Mutating a minibinder against holo-[acyl-carrier-protein] synthase

Our target is holo-[acyl-carrier-protein] synthase from a Thermoprotei archaeon.

Target sequence: MIVGIGVDVEEIERFRCMKAGVRRRVLRRILTKEELDYCMRFRDPWPHVTARFCAKEALVKALGLERGVAAVKRWREVEVRGNPPRIRLRGNLLRLTLNLNVTSIYLSLSHSKHVAIAVVVLEAA

Starting binder: MSEDEELLRQIKEALENGDGKRLFELLKKHMEALKQIAEEPDMTGKELREMFKRLQKAVRIIMEAQKESNQ

Modelled complex:
Amino acid sequence: MIVGIGVDVEEIERFRCMKAGVRRRVLRRILTKEELDYCMRFRDPWPHVTARFCAKEALVKALGLERGVAAVKRWREVEVRGNPPRIRLRGNLLRLTLNLNVTSIYLSLSHSKHVAIAVVVLEAA
Amino acid sequence: MSEDEELLRQIKEALENGDGKRLFELLKKHMEALKQIAEEPDMTGKELREMFKRLQKAVRIIMEAQKESNQ
């Protein structure tokens, strides 16, 4: 059974062109330390940063939580990890997916020169 | 455009069957095709964003219609 779908597309310039002080605070709110460390190993980290943001937004959309204070505060409960990349959840989002009997979280993320893209599909037994 | 209609038909079928893996593979394939188009010098990020917005909206309409018929 399909529980939800989320798709997100973001312009990479959104993060690349932020002022450094604001960007640092935004990245710390959105990314885990592991995600940030991974992205910063690349010569150009911003496509990878933007793709992770897209993945988190797509996951939130798939859960039907696009707007709300709770959704904004939950970005660090979603972590993109591994190769191939996979979503790991914790906290309230993990509990929500368990309550929905989600058995599979499908993630694909990618980028071009200008945009990053993510697709998430949630499946339950 | 006829390819877009075929994609939506296949998405609808996957949703009706509850086939999450098939739906994911369809969306992933479409995303990869759009990414290749986005490498073209005449494609803008705004155009790509609008294409994905339409896809997201279409899929949600189908899912909500299926929820209503299952009630």

Every structure and every verdict on binding here comes from computation, with nothing measured experimentally.

We begin by examining binding for the Gln56Ile variant, and the prediction is parity with the starting binder. Gln56, on the binder's third helix, hydrogen bonds to the backbone of target Val7, whereas isoleucine rests against target Ile5 and Val7. Trading a polar bond for hydrophobic contact seems to come out even. The starting binder remains our parent sequence, the best design so far, on which each trial builds.

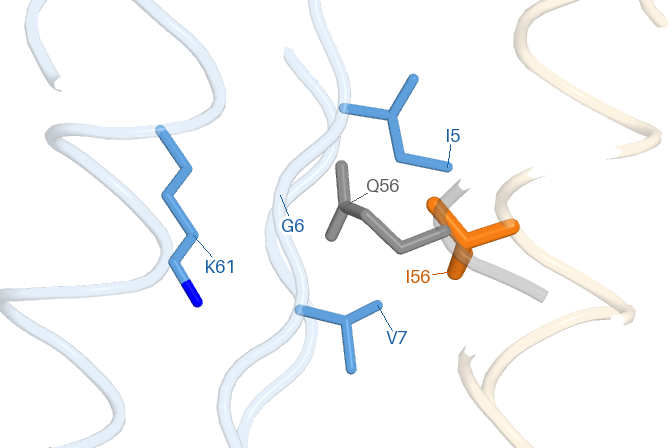
Gln56Ile near target Ile5, Gly6, Val7 and Lys61, with the old side chain gray, the new one orange and the target's residues blue. Throughout, dashed lines are the polar contacts of just the one model drawn; some don't hold up in repeat predictions, and the text doesn't count them.

Lys35Leu yields a binder predicted to grip the target far more firmly than the parent sequence. On the second helix, Lys35 hydrogen bonds to target Ser110 and lies against His111 and Ser112. Leucine gives up that bond but contacts target Ser110 and Ile117, and binder Met63 now reaches target Ile2. A nonpolar side chain probably suits the edge of this hydrophobic patch better than a charge does. We carry Leu35 forward.

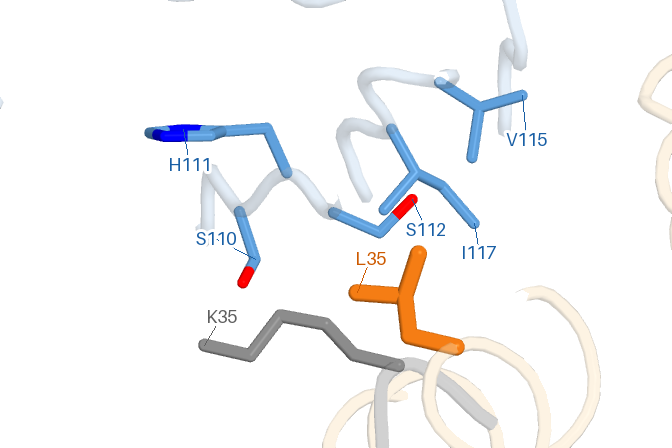
Lys35Leu beside target Ser110, His111, Ser112, Val115 and Ile117.

Leu27Ile, when placed in the parent sequence, leaves predicted binding about where it was. Both isomers sit on the second helix against target Ile5 and Val119, although binder Leu23 loses its contact with target Ile5. In this setting either shape appears to serve, and we keep the leucine.

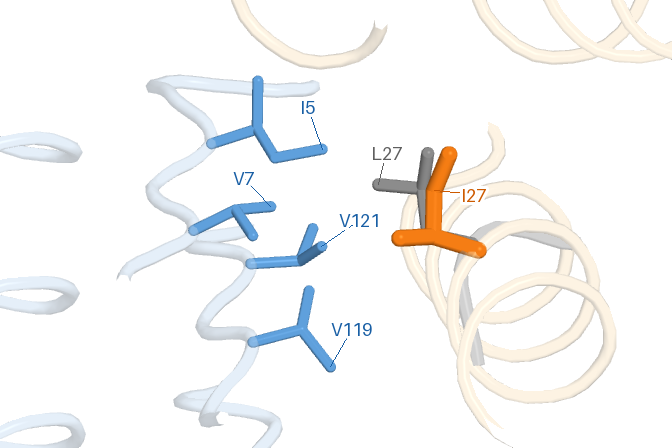
Leu27Ile among target Ile5, Val7, Val119 and Val121.

Upon Leu23Ala, Phe52Ser and Arg60Ala together, the modelled complex forms far less readily. Leu23 covers target Ile2, Ile5 and Val121, while alanine finds no lasting partner. Phe52 touches target Val7 and Ile117, and serine retains only Val7. Arg60 takes with it a hydrogen bond to the backbone of target Lys61 and a salt bridge to target Glu66. The binder also shifts position. Stripping away so much side chain plausibly explains the loss, but we cannot apportion it. All three are discarded.

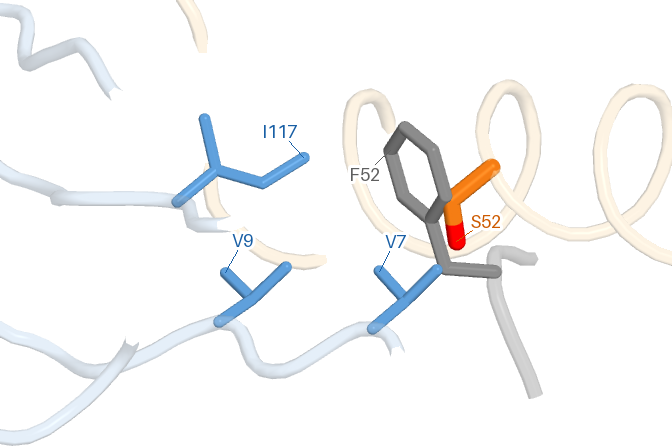
Phe52Ser with target Val7, Val9 and Ile117.

With Gln66Ala in place, the binder roughly matches the parent sequence in predicted binding. Gln66, late in the third helix, has no stable contact, while alanine meets target Ile5 in a shifted pose. Binder Leu55 picks up target Val9 as Leu48 and Arg49 let go of it, so gains and losses may cancel. Gln66 stays.

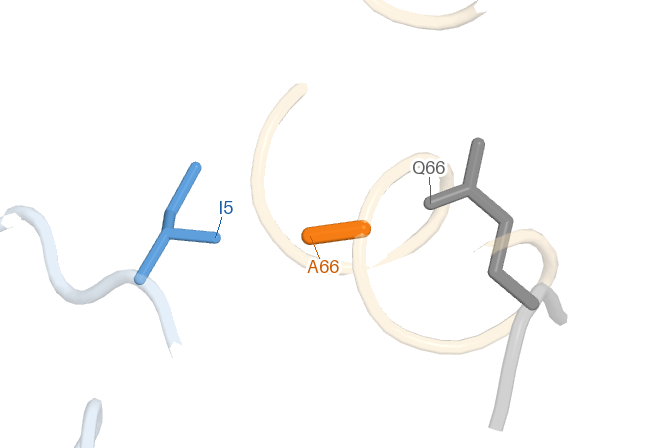
Gln66Ala near target Ile5, with the old binder overlaid on the new pose.

Once Lys46Met is made, the binder is expected to hold on about as tightly as the parent sequence does. Lysine and methionine alike merely graze target Glu11 from the third helix, which suggests that this positive charge contributes little. We leave it unchanged.

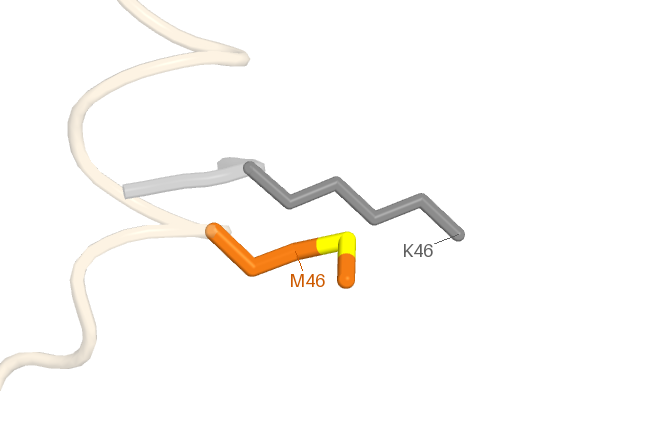
Lys46Met, with no target residue close enough to be drawn.

Next we examine the variant with Leu35Asp and Glu68Lys, and the result is a large predicted loss. The binder can no longer be placed reliably, so we have only the old contacts to reason from. Leu35 lies against target Ser110 and Ile117, while Glu68 has no settled partner. A carboxylate is costly to bury beside isoleucine, making Asp35 the likelier culprit, though the trial does not isolate it. Neither mutation is kept.

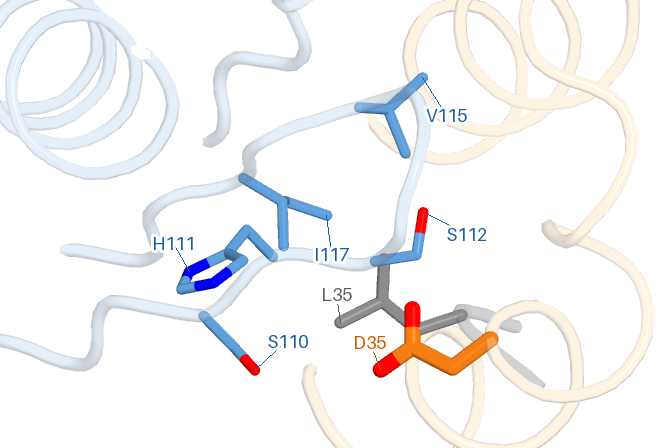
Leu35Asp overlaid on the earlier pose, near target Ser110, His111, Ser112, Val115 and Ile117.

Ala38Gly, Lys46Tyr and Arg49Val yield a binder with a weaker predicted grip. The first two give up faint contacts with target Val115 and Glu11, respectively. Arg49 does more, lying against target Val9, hydrogen bonding to its backbone and forming a salt bridge with target Glu10. Valine only brushes that region. The missing arginine could account for the decline, as could glycine loosening the second helix, and we pass over all three.

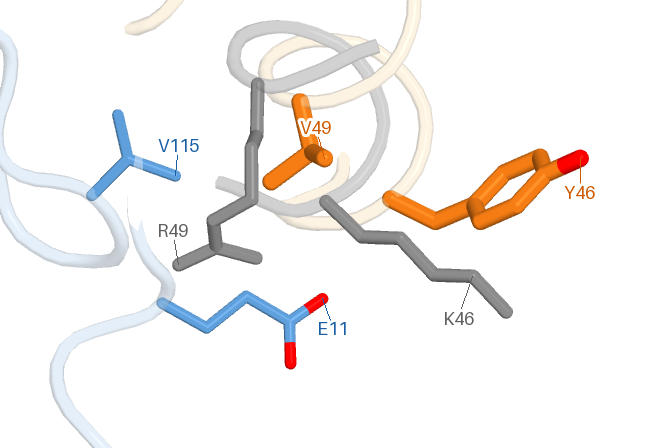
Arg49Val and Lys46Tyr with target Glu11 and Val115, the old binder overlaid on the new pose.

Phe24Ala, placed in the parent sequence, shifts predicted binding unfavorably. From the second helix, the ring of Phe24 spans target Tyr106, Leu107, Ser108 and Val121, and alanine reaches only Val121. As this is a lone mutation, we can reasonably infer that broad coverage of these strands matters. Phe24 stays.

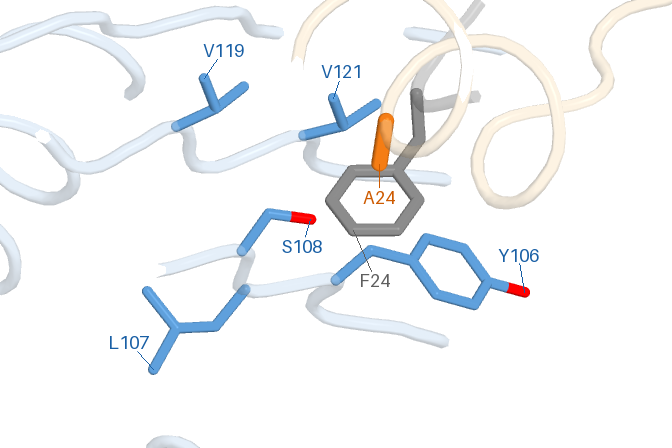
Phe24Ala facing target Tyr106, Leu107, Ser108, Val119 and Val121.

Upon Leu15Asn and Asp19Glu, the complex is predicted to form less readily. Position 15, on the first helix, still touches target Ile2, but now offers a polar amide to a hydrocarbon side chain. In the following loop, Asp19 sits near the like charge of target Glu123; glutamate keeps that charge and only skims target Ile2 and Glu123. The polarity at 15 is a plausible cause, though unproven, and the pair is dropped.

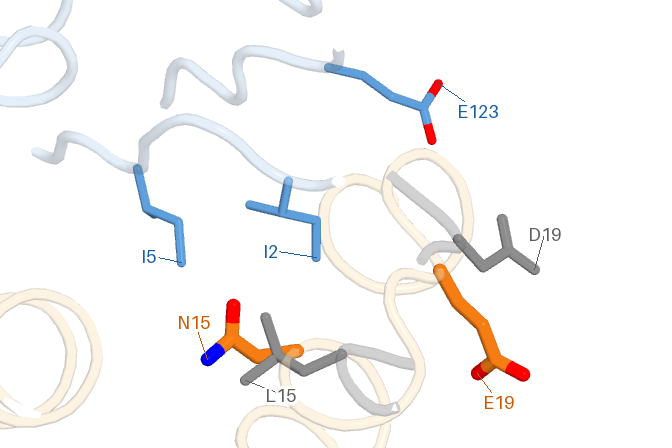
Leu15Asn and Asp19Glu near target Ile2, Ile5 and Glu123.

With Gly18Tyr in place, the binder falls far short of the parent sequence in predicted binding. Gly18 lies in that same loop, in glancing contact with target Met1, Ile2 and Glu123, and the variant finds no dependable binding position. Tyrosine may be too bulky, or the turn may need backbone angles that come easily only to glycine. We retain Gly18.

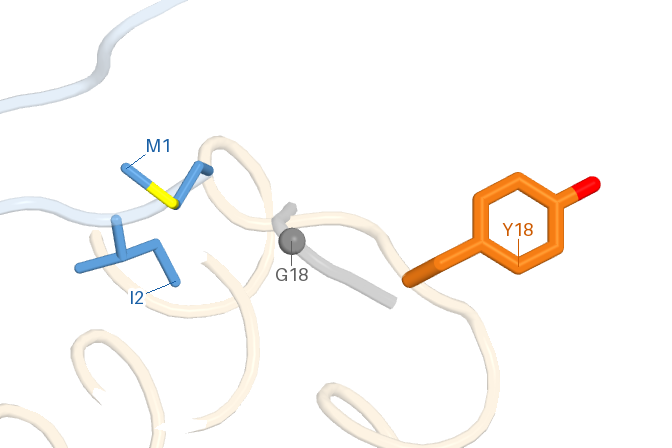
Gly18Tyr overlaid on the earlier pose, beside target Met1 and Ile2.

Once Asp19Trp is made, the binder is expected to hold the target far more loosely. You might think that removing a negative charge near target Glu123 would help, yet no convincing arrangement of the complex emerges. The contacts do not explain this; perhaps the short aspartate supports the loop in a way larger residues cannot. Asp19 remains.

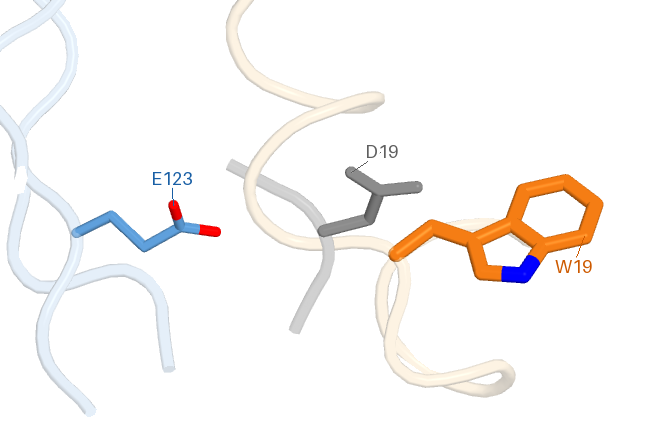
Asp19Trp overlaid on the earlier pose, near target Glu123.

Now we examine Glu50Ala, Phe52Tyr and Met63His, all on the third helix, and the result is a predicted gain. Position 50 has no persistent contact before or after. As the pose shifts, position 52 moves from target Val7 and Ile117 to Val9, Glu10, Glu11 and Val115, and the tyrosine hydrogen bonds to the backbone of Val9. Position 63 leaves target Ile2 for Gly6 and Lys61, and the histidine bonds to the backbone of target Val7.

Both new rings combine a packing surface with a polar group, which should suit a strand with exposed backbone. No single mutation can claim the credit, and all three enter the parent sequence.

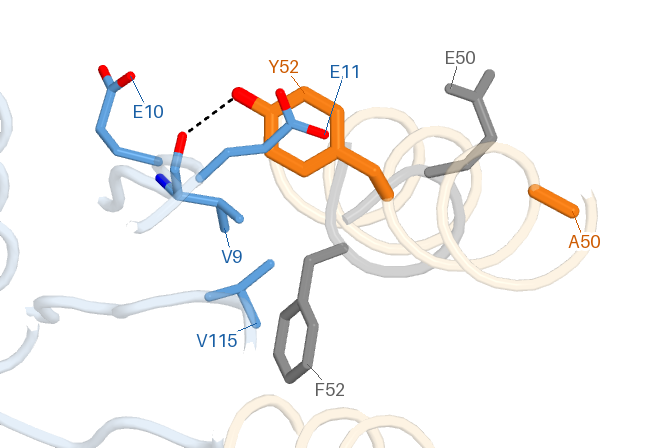
Phe52Tyr and Glu50Ala with target Val9, Glu10, Glu11 and Val115, the old binder overlaid on the new pose.

His30Gln yields a binder that, in the model, grips less firmly than this new parent sequence. Neither residue maintains contact with the target. Nearby on the second helix, Leu27 loses target Ile5 and Met31 loses target Val7, although other contacts appear. The effect is presumably indirect, and we keep His30.

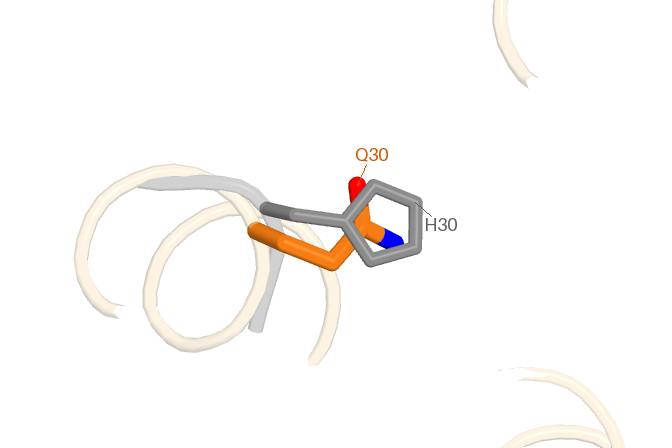
His30Gln, with no target residue near enough to be shown.

Gly20Leu, when placed in the parent sequence, shifts computed binding sharply for the worse. Gly20 opens the second helix, close enough to the target for a backbone hydrogen bond with its Glu123. With leucine, the binder's placement becomes uncertain, probably because so large a side chain cannot fit this close approach. The mutation is discarded.

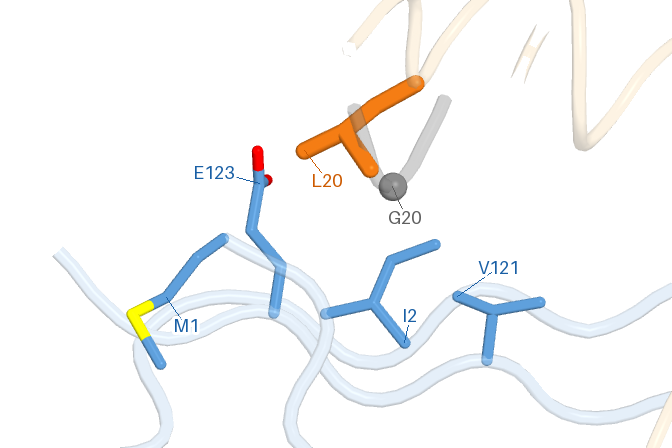
Gly20Leu with target Met1, Ile2, Val121 and Glu123.

Upon Lys21His, Lys28Ile and Gln66Leu, the modelled complex forms far less readily. In the parent sequence, Lys21 lies along target Tyr106 and Lys28 against target Ser108. Gln66 now touches target Gly4 and Ile5 and hydrogen bonds to the Ile5 backbone, which a leucine side chain cannot do. The variant has no trustworthy pose, so we cannot tell which change matters, and none is adopted.

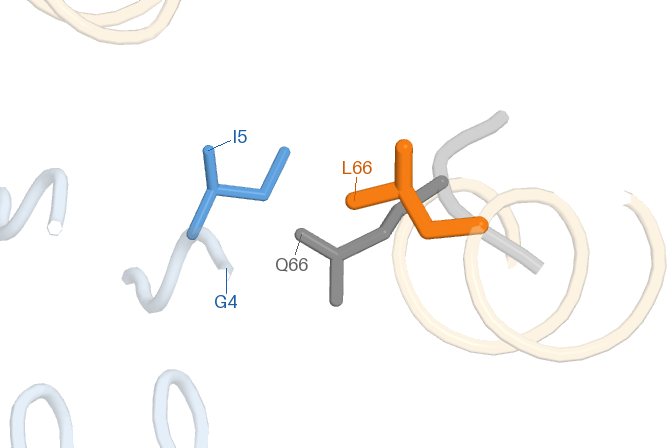
Gln66Leu overlaid on the earlier pose, beside target Gly4 and Ile5.

With Leu27Ile in place again, the binder outperforms the parent sequence in predicted binding. Its partners are still target Ile5 and Val119. Elsewhere, binder Leu15 gains target Ile5, while Met31 loses target Val119 and His63 loses target Gly6 and Lys61. Those contacts give no clear explanation. Recall that this mutation was neutral earlier, so isoleucine's shape may suit the shifted pose better. We carry it forward.

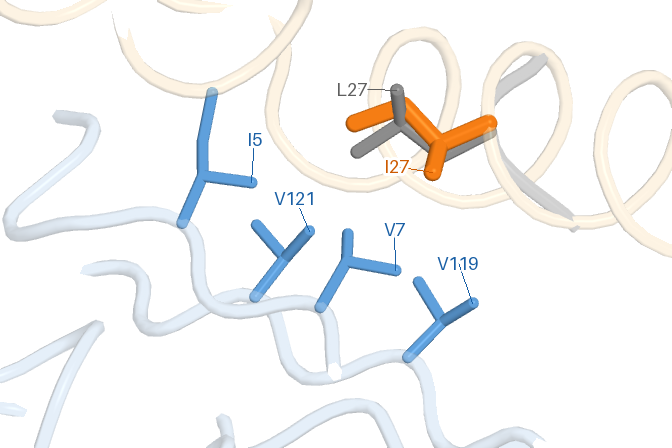
Leu27Ile in the updated parent sequence, among target Ile5, Val7, Val119 and Val121.

Once Glu32Asp is made, the binder is predicted to grip about as tightly as before. From the second helix, Glu32 brushes target Ser108 and Ser110, and aspartate hydrogen bonds to Ser110. Such a bond may simply replace one with water, for little net benefit. Glu32 stays.

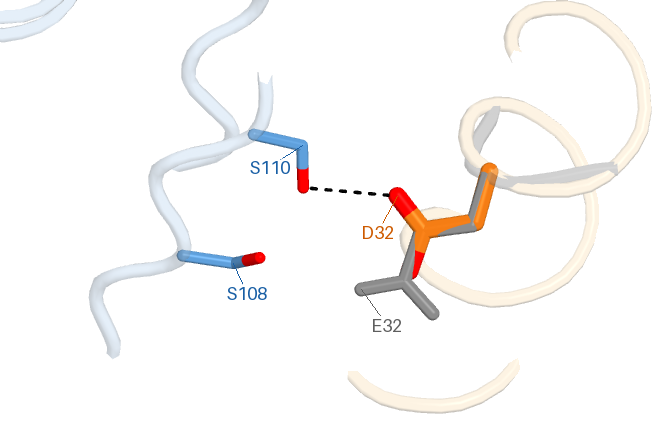
Glu32Asp near target Ser108 and Ser110.

We turn to binding for the variant with Leu8Thr and Gly20Ala, and the prediction is a gain over the parent sequence. Position 8, on the first helix, does not engage the target with either residue. At 20, the backbone bond to target Glu123 gives way to packing against target Ile2 and Glu123. A methyl group plausibly fits where leucine could not, and alanine favors helices, but we cannot rule out a role for Thr8. Both are kept.

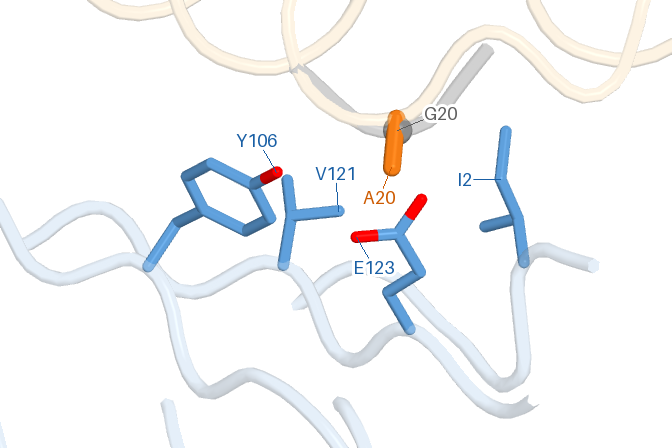
Gly20Ala with target Ile2, Tyr106, Val121 and Glu123.

That gives us the best design overall, carrying Leu8Thr, Gly20Ala, Leu27Ile, Lys35Leu, Glu50Ala, Phe52Tyr and Met63His. Its interface is modelled with confidence, and its predicted binding is far better than at the start.

Final binder: MSEDEELTRQIKEALENGDAKRLFELIKKHMEALLQIAEEPDMTGKELRAMYKRLQKAVRIIHEAQKESNQ

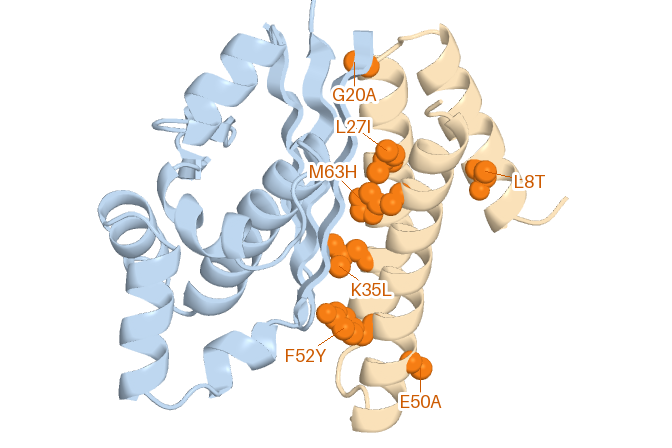
The final complex, with the target pale blue, the binder pale orange and side chains that differ from the start as orange spheres.

So what does this target want? The predictions favor hydrophobic coverage of its strands, especially Ile2, Ile5, Val7, Val9, Val115, Ile117, Val119 and Val121. The binder supplies this through Leu15 and, along its second helix, Leu23, Phe24, Ile27, Met31 and Leu35. The clearest evidence is for a large side chain at 24, leucine at 35 and, in the final setting, isoleucine at 27. On the third helix, Leu55, Val59 and Ile62 extend the coverage, while Tyr52, His63 and Gln66 hydrogen bond to the target backbone at Val9, Val7 and Ile5, respectively. Those three polar residues are favored as a set, their separate worth untested.

The predictions also favor keeping the binder compact near target Ile2 and Glu123, with glycine at 18, aspartate at 19 and nothing larger than alanine at 20. They argue against bulk there, against charge at 35, against shrinking the hydrophobic anchors, and against assuming that a residue like His30 is free to change just because it does not touch the target.